# Fitting a helical minibinder to an Acetobacterium Spo0A homolog

The site on this target, the stage 0 sporulation protein A homolog from Acetobacterium, posed a problem of mixed chemistry. Its helices, strand and loops placed hydrophobic side chains among charged and polar groups. A binder had to cover the former while leaving the latter with hydrogen-bond partners or access to water.

Target sequence: MNNQIACYIADDSSLIRKIMSGICDEMGLSVLAEYENGDSMYESLTMLERTSPDVIFLDINMPGRSGKDLLDLLLDLNPEFIIIIVSSVDDTLLIKECLELGASNFIHKNTGKNAMKEIITTTLKNNGLV

The starting design was an 80-residue minibinder: MTEKQKKLLSVSRQQLDAFLKASGQFESEEEFLAAAMALASFLADIIAYYENGTGSPAEEEMARQAEEMMDEVVEEYLAR

Folding the sequences together gives this model.
């Protein structure tokens, strides 16, 4: 019936969540859930409260549990999750570590909308979803 | 090169290609500059990281390829 690619967005900024959700809508991706903190998202996934996503947009700068630690937990839960890191421009070494741990790609928070769409498109293609 | 190094170069090239494809579609010069500076900062950190590494051929190649990508960002900025 509905074959849309399903997404979660985890970011503590309501502005970033609105921007990412708007981009997903424009690309025909289904945003199933948004989270202000990573622990709430992880708990939801382990308790099967919702349909699991294909793609997770993960802010590595959220307060609380480090985004890198959450990335490990998510990939332990499902190694097939396509995780795209959302980060500030100052986090190059953390981005590198996340990529080494299995994140699929990254988006800088202040990159323009069309560059974000190109990065998402390439990531989906490389993972066989489009 | 290691698989981790290949992954980093591949993702870096994807970032550059996305920037280049989007270049004519930024809504303002400020948005374009922010995107160019973000990518340039990321590449500069990669260059510095590997230029200050062990000096191995693989690390030198990482820095060289990141420098080539940086040149492409600069060329796109100047062509605008």
């Amino acid at each position: 019936m509905n074959n849309q690619i399903a997404c979660y967005i985890a970011d503590d900024s309501s502005l970033i969540r609105k921007i990412m959700s708007g981009i997903c809508d424009e690309m025909g991706l289904s945003v199933l859930a948004e989270y202000e903190n990573g622990d709430s998202m992880y708990e939801s996934l382990t308790m099967l409260e919702r349909t699991s996503p294909d793609v997770i947009f993960l802010d590595i700068n959220m307060p609380g549990r480090s985004g890198k630690d959450l990335l490990d937990l998510l990939l332990d839960l499902n190694p097939e999750f396509i995780i795209i890191i959302v980060s500030s421009v100052d986090d190059t070494l953390l981005i590198k570590e996340c990529l080494e741990l299995g994140a699929s790609n990254f988006i800088h928070k202040n990159t323009g909308k069309n560059a974000m769409k190109e990065i998402i498109t390439t990531t989906l293609k490389n993972n066989g979803l489009v | 090169m290691t698989e981790k190094q290949k992954k980093l170069l591949s993702v870096s090239r994807q970032q550059l290609d996305a920037f280049l494809k989007a270049s004519g579609q930024f809504e303002s010069e400020e948005e374009f500059l922010a995107a160019a500076m973000a990518l340039a900062s990321f590449l500069a950190d990669i260059i510095a990281y590997y230029e200050n590494g062990t000096g191995s051929p693989a690390e030198e190649e990482m820095a060289r390829q990141a420098e080539e990508m940086m040149d492409e960002v600069v060329e796109e900025y100047l062509a605008r």

The binder's first helix ran from the target's Glu100, past Phe106, to Asn114. A loop led into its second helix, which lay against the target's His108, Thr92 and Leu93. All structures here were predicted, and every effect on binding was judged from those models rather than measured. Each variant was compared with its parent, the best design up to that point.

## The first helix and the adjoining loop

The combination of Q14A, A18L and A22F was computed to be unfavorable. In the parent, the binder's Gln14 hydrogen-bonded to the target's Asn105 and rested on Thr122, while its Ala18 and Ala22 sat against the target helix spanning Asn114 to Ile119. The variant could not be placed reliably. Losing a polar contact or crowding the helix might each have been responsible.

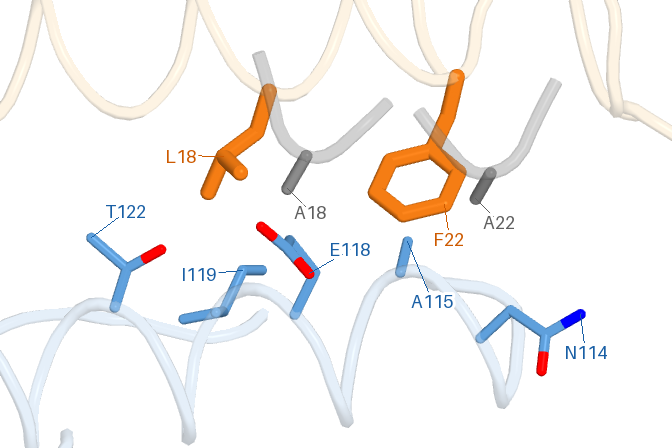
A18L and A22F beside the target's Asn114, Ala115, Glu118 and Ile119, with old side chains in gray, new ones in orange and target residues in blue. In every panel, a dashed line is a polar contact in that particular model; a bond that most other predictions lack is treated as absent in the text.

A18Y alone also gave a poorer predicted binder. The binder's Ala18 had touched the target's Glu118 and Ile119, and with tyrosine there the binding mode became uncertain. Alanine lets helices approach closely, so a shortage of room would fit both this result and the leucine variant.

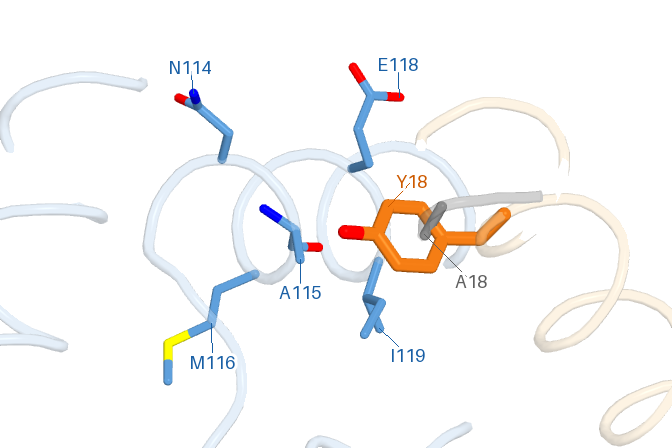
A18Y with the target's Ala115, Glu118 and Ile119.

V11G was computed to be unfavorable. The binder's Val11 had covered the target's Leu99 and Phe106, and no dependable complex emerged without it. Glycine offers no side chain to bury and tends to destabilize helices, and either effect could have mattered.

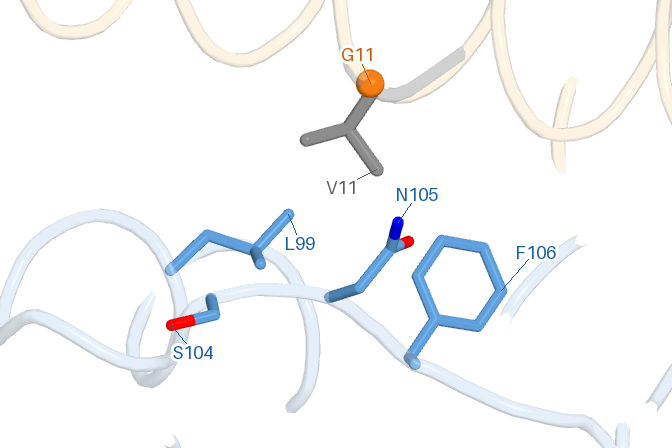
V11G overlaid on the parent's pose, near the target's Leu99 and Phe106.

In the binder's loop, Q25W made for a poorer predicted binder. Gln25 had lain against the target's Asn114 and hydrogen-bonded to it through its own backbone. Tryptophan left the docking unresolved. Since it has the same backbone groups, its bulk was a plausible cause.

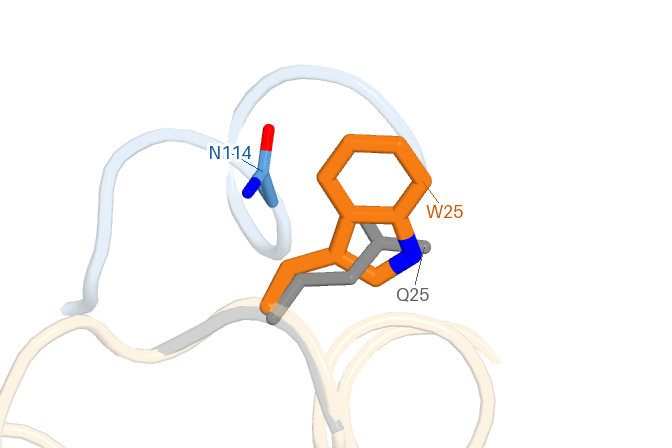
Q25W overlaid on the parent's pose, next to the target's Asn114.

## The face around the target's Leu99 and Phe106

On the second helix, F42T was computed to be unfavorable. The binder's Phe42 had spanned the target's Thr92, Phe106 and His108, whereas the threonine variant found no convincing placement. A short, partly polar side chain probably could not replace the ring's broad packing surface.

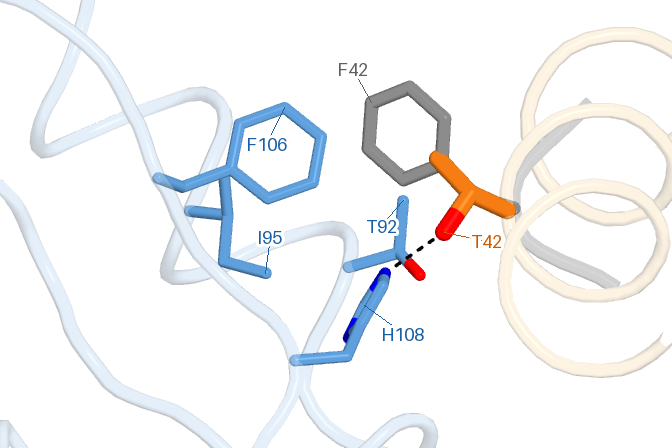
F42T among the target's Thr92, Ile95, Phe106 and His108.

V11I yielded a better predicted binder and became the parent. The binder's Ile11 kept valine's contacts with the target's Leu99 and Phe106 and also reached Asn105. Elsewhere, the binder's Lys7 settled against Leu99, and its Lys21 formed a salt bridge with the target's Glu118. Isoleucine adds a carbon while keeping valine's branch near the backbone, which apparently filled the space more completely.

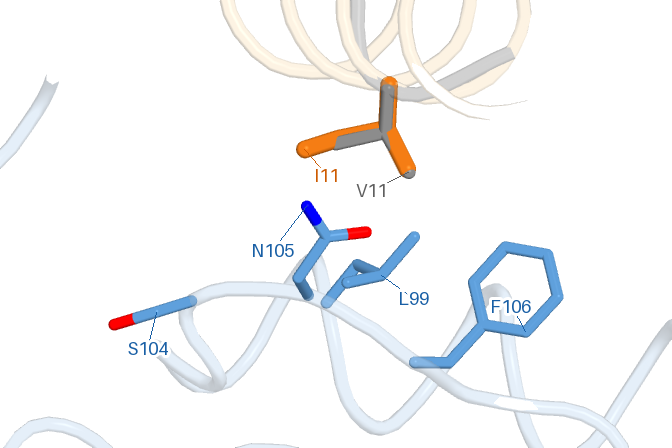
V11I with the target's Leu99, Asn105 and Phe106.

L8Y was computed to be strongly unfavorable. The binder's Leu8 had leaned on the target's Lys96, whose long hydrocarbon stem can serve as a packing surface. With tyrosine, the model gave no trustworthy arrangement, perhaps because the longer, rigid ring did not fit.

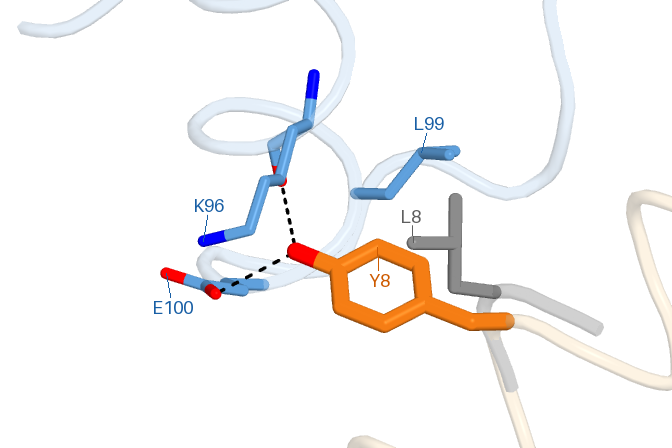
L8Y near the target's Lys96, Leu99 and Glu100.

Together, I11N, A34N and F42Y produced a much poorer predicted binder, whose position on the target was uncertain. The binder's Ala34 had only grazed the target's Asn110, but its Ile11 and Phe42 had both packed against Phe106. Adding polar groups to that hydrophobic contact was a likely cost, although no single substitution could be blamed.

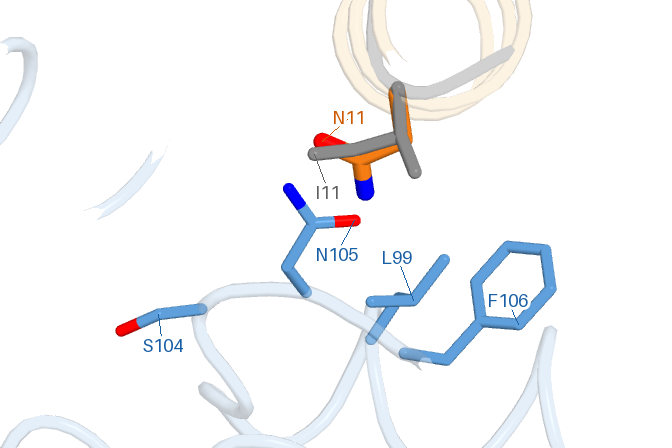
I11N overlaid on the parent's pose, beside the target's Leu99, Asn105 and Phe106.

The conservative change I11L was computed to be unfavorable. The binder's Leu11 still touched the target's Leu99 and Asn105 but no longer met Phe106. Leucine and isoleucine are isomers that branch at different carbons, so the result suggested that shape mattered here as well as hydrophobicity.

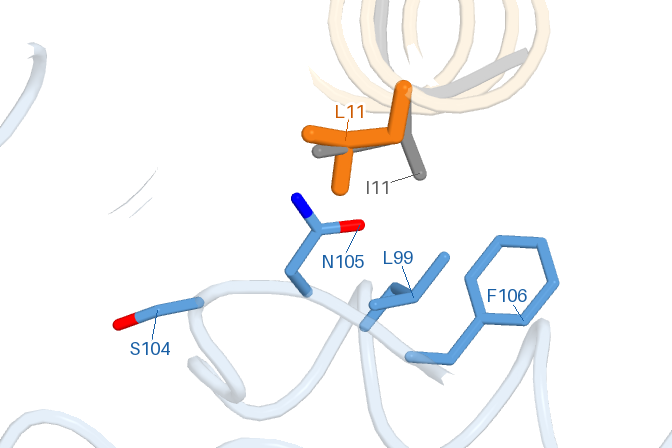
I11L against the target's Leu99, Asn105 and Phe106.

## The margins of the interface

K4L gave a poorer predicted binder. At binder position 4, lysine and leucine both lay against the target's Glu100, so the contacts did not explain the difference. Removing a positive charge near that carboxylate may have cost some attraction, even though no salt bridge had been modelled.

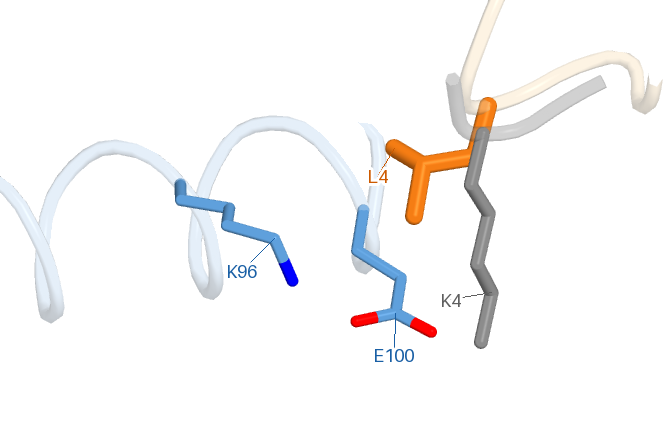
K4L with the target's Lys96 and Glu100.

A variant carrying K21E, A34Y and A38G was computed to be markedly unfavorable. It put a negative charge where the binder's Lys21 had paired with the target's Glu118, added a large ring near the target's Asn110, and removed the methyl group that had touched His108. No reliable complex was obtained, and repulsion, crowding and a loosened helix all remained possible causes.

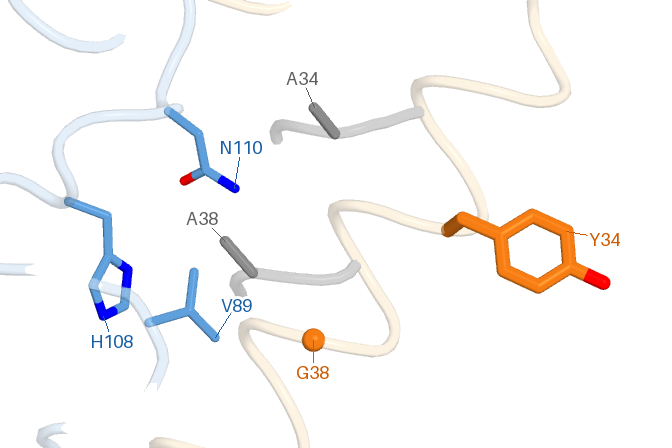
A34Y and A38G overlaid on the parent's pose, near the target's Val89, His108 and Asn110.

K7A, Q25M and E27G together made a far poorer predicted binder, with no clear binding mode. The binder's Lys7 had hydrogen-bonded to the backbone of the target's Leu99 and Ala103, which alanine's side chain cannot do. Its Gln25 had engaged the target's Asn114, while its Glu27 only brushed Lys113. Losing the lysine's bonds was a plausible explanation, but the loop substitutions may have contributed.

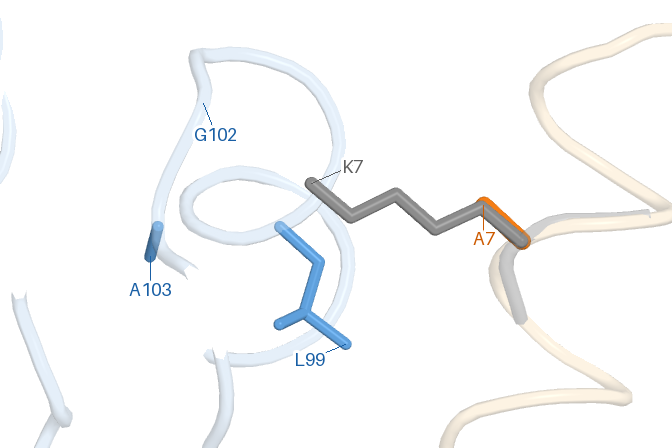
K7A overlaid on the parent's pose, by the target's Leu99, Gly102 and Ala103.

## The target's strand and the loop that follows it

F26Y was computed to be strongly favorable, and it was carried forward. In the binder's loop, Phe26 had rested on the target's Gly112. Tyr26 instead packed against Thr111 and hydrogen-bonded to its backbone. The binder's Gln25 now bonded to the target's Asn114 through its side chain, its Ala18 reached Ala115, and its Ile46 met Thr92, while its Glu31 left Gly112. The added hydroxyl seemed to anchor the loop and help seat both helices.

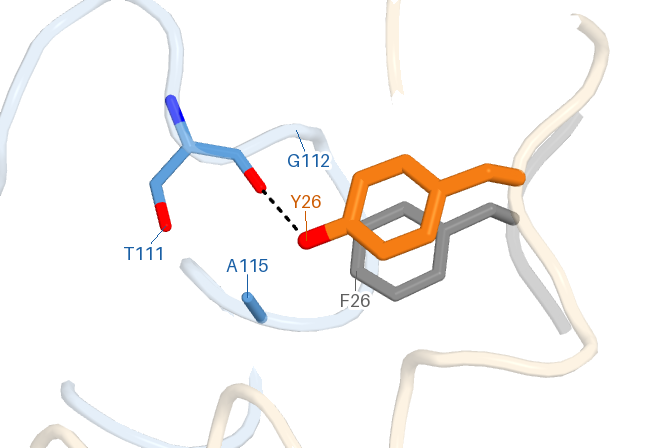
F26Y with the target's Thr111, Gly112 and Ala115.

Introducing Q15N, G24D and A38S gave a much better predicted binder, and all three passed into the next parent. The binder's Asn15 preserved glutamine's hydrogen bonds to the target's Asn105 and the Phe106 backbone, along with its packing on Phe106 and Ile119. The binder's Asp24, like the glycine before it, made no lasting target contact. Its Ser38 kept alanine's contact with the target's His108, reached Val89 and hydrogen-bonded to Asn110. Serine offered the most visible explanation, but its contribution was never isolated.

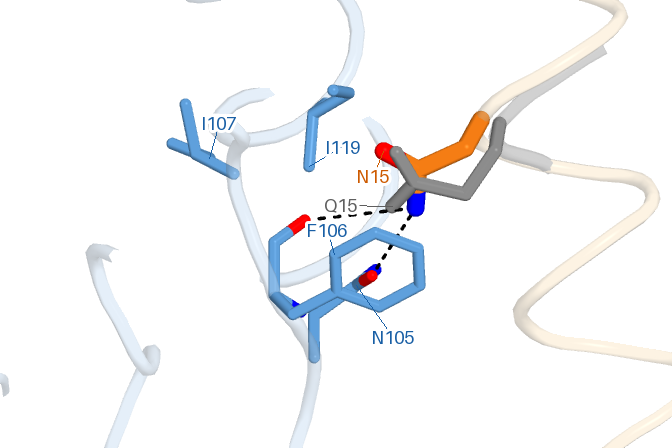
Q15N beside the target's Asn105, Phe106, Ile107 and Ile119.

Although each was chemically conservative, K7R, I11L and F42L were jointly computed to be very unfavorable. In the parent, the binder's Lys7 bonded to the target's backbone, its Ile11 covered Leu99 and Phe106, and its Phe42 lay across Thr92, Ile95, Phe106 and His108. The variant could not be docked with confidence. I11L had already been unfavorable alone, and the other substitutions may have compounded its effect.

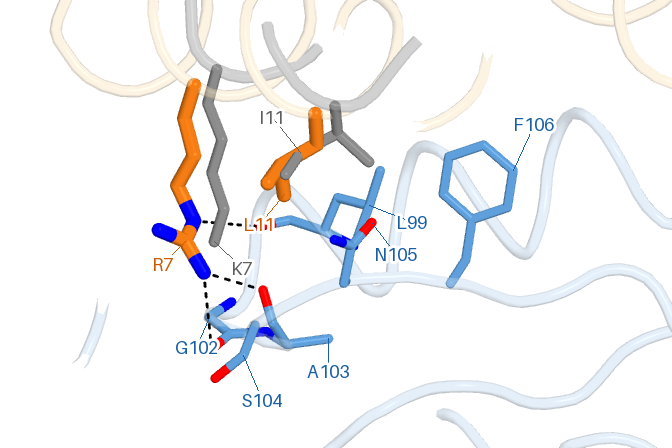
I11L and K7R near the target's Leu99, Ala103, Asn105 and Phe106.

I11V, N15Q and Y49H resulted in a substantially poorer predicted binder. The binder's Val11 gave up the target's Asn105, while its Gln15 matched asparagine's contacts. Its His49 scarcely reached the target's Lys96, where tyrosine had packed on both Leu93 and Lys96. Other contacts also disappeared, including the hydrogen bond from the binder's Tyr26. Reduced packing at positions 11 and 49 may have unsettled the interface, though an effect of glutamine could not be excluded.

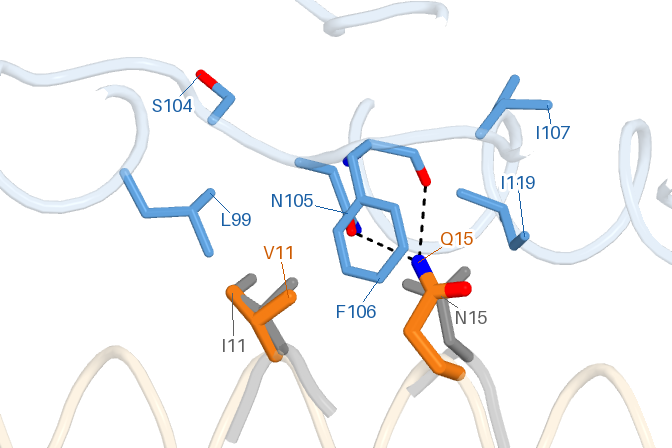
N15Q and I11V with the target's Leu99, Asn105, Phe106 and Ile119.

Y26D was computed to be highly unfavorable. The binder's Asp26 had no persistent partner on the target, so both the packing and the hydrogen bond at Thr111 vanished. The binder's Ala35 also left Thr111, and a new contact between its Ala34 and the target's Asn110 did not compensate. Polarity alone seemed insufficient without tyrosine's reach and ring.

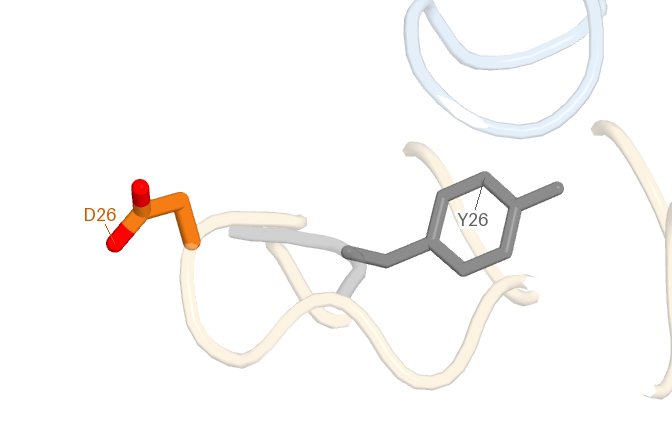
Y26D, with the parent laid onto the variant's pose and no target residue near enough to be drawn.

With A35Q, the design was a far poorer predicted binder. The binder's Gln35 still touched the target's Thr111, as alanine had. However, its Tyr26 lost the hydrogen bond to that residue, and its Ser38 pulled away from the target's His108. The longer side chain probably disturbed its neighbors' fit.

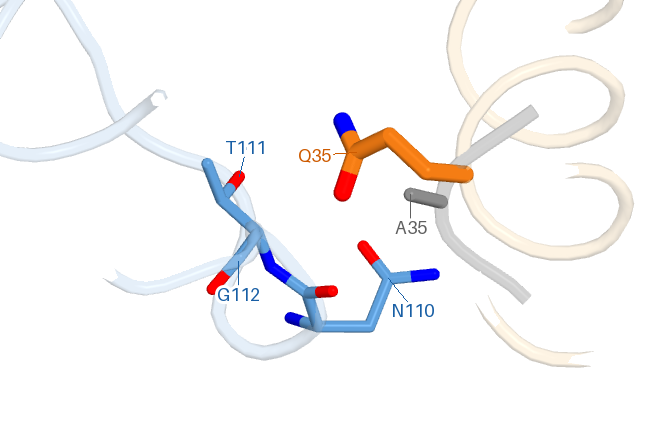
A35Q alongside the target's Asn110, Thr111 and Gly112.

## The interface as a whole

The best design overall carried V11I, Q15N, G24D, F26Y and A38S. It was a far better predicted binder than the start, with a confidently modelled interface.

Final sequence: MTEKQKKLLSISRQNLDAFLKASDQYESEEEFLAAAMSLASFLADIIAYYENGTGSPAEEEMARQAEEMMDEVVEEYLAR

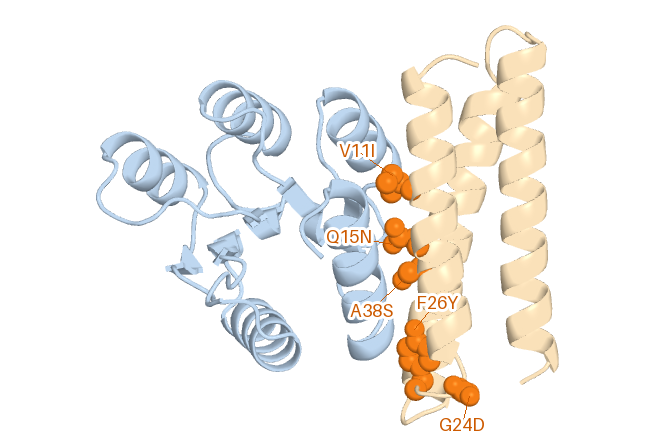
The whole final complex, with the target in pale blue, the binder in pale orange and side chains that differ from the start as orange spheres.

The predictions favored a well-fitted hydrophobic center against the target's Leu99 and Phe106. Isoleucine was the best residue tried at binder position 11, and no variant that replaced the binder's Phe42 improved on its parent. At binder position 26 they favored tyrosine, which could both pack on the target's Thr111 and bond to its backbone.

Around these anchors, the best model used the binder's Lys7 against the target's backbone, Gln14 and Asn15 at the target's strand, and Gln25 at Asn114. The binder's Ser38 bonded to the target's Asn110, its Lys21 paired with Glu118, and its Tyr49 covered Leu93 and Lys96. Support for these choices was less direct, since most were changed only in combination.

The predictions also favored keeping alanine at binder positions 18 and 35, and lysine at position 4 near the target's Glu100. They argued against large aromatic rings at binder positions 8, 18 and 25, and against small or polar replacements in the hydrophobic center or a short acidic side chain at position 26.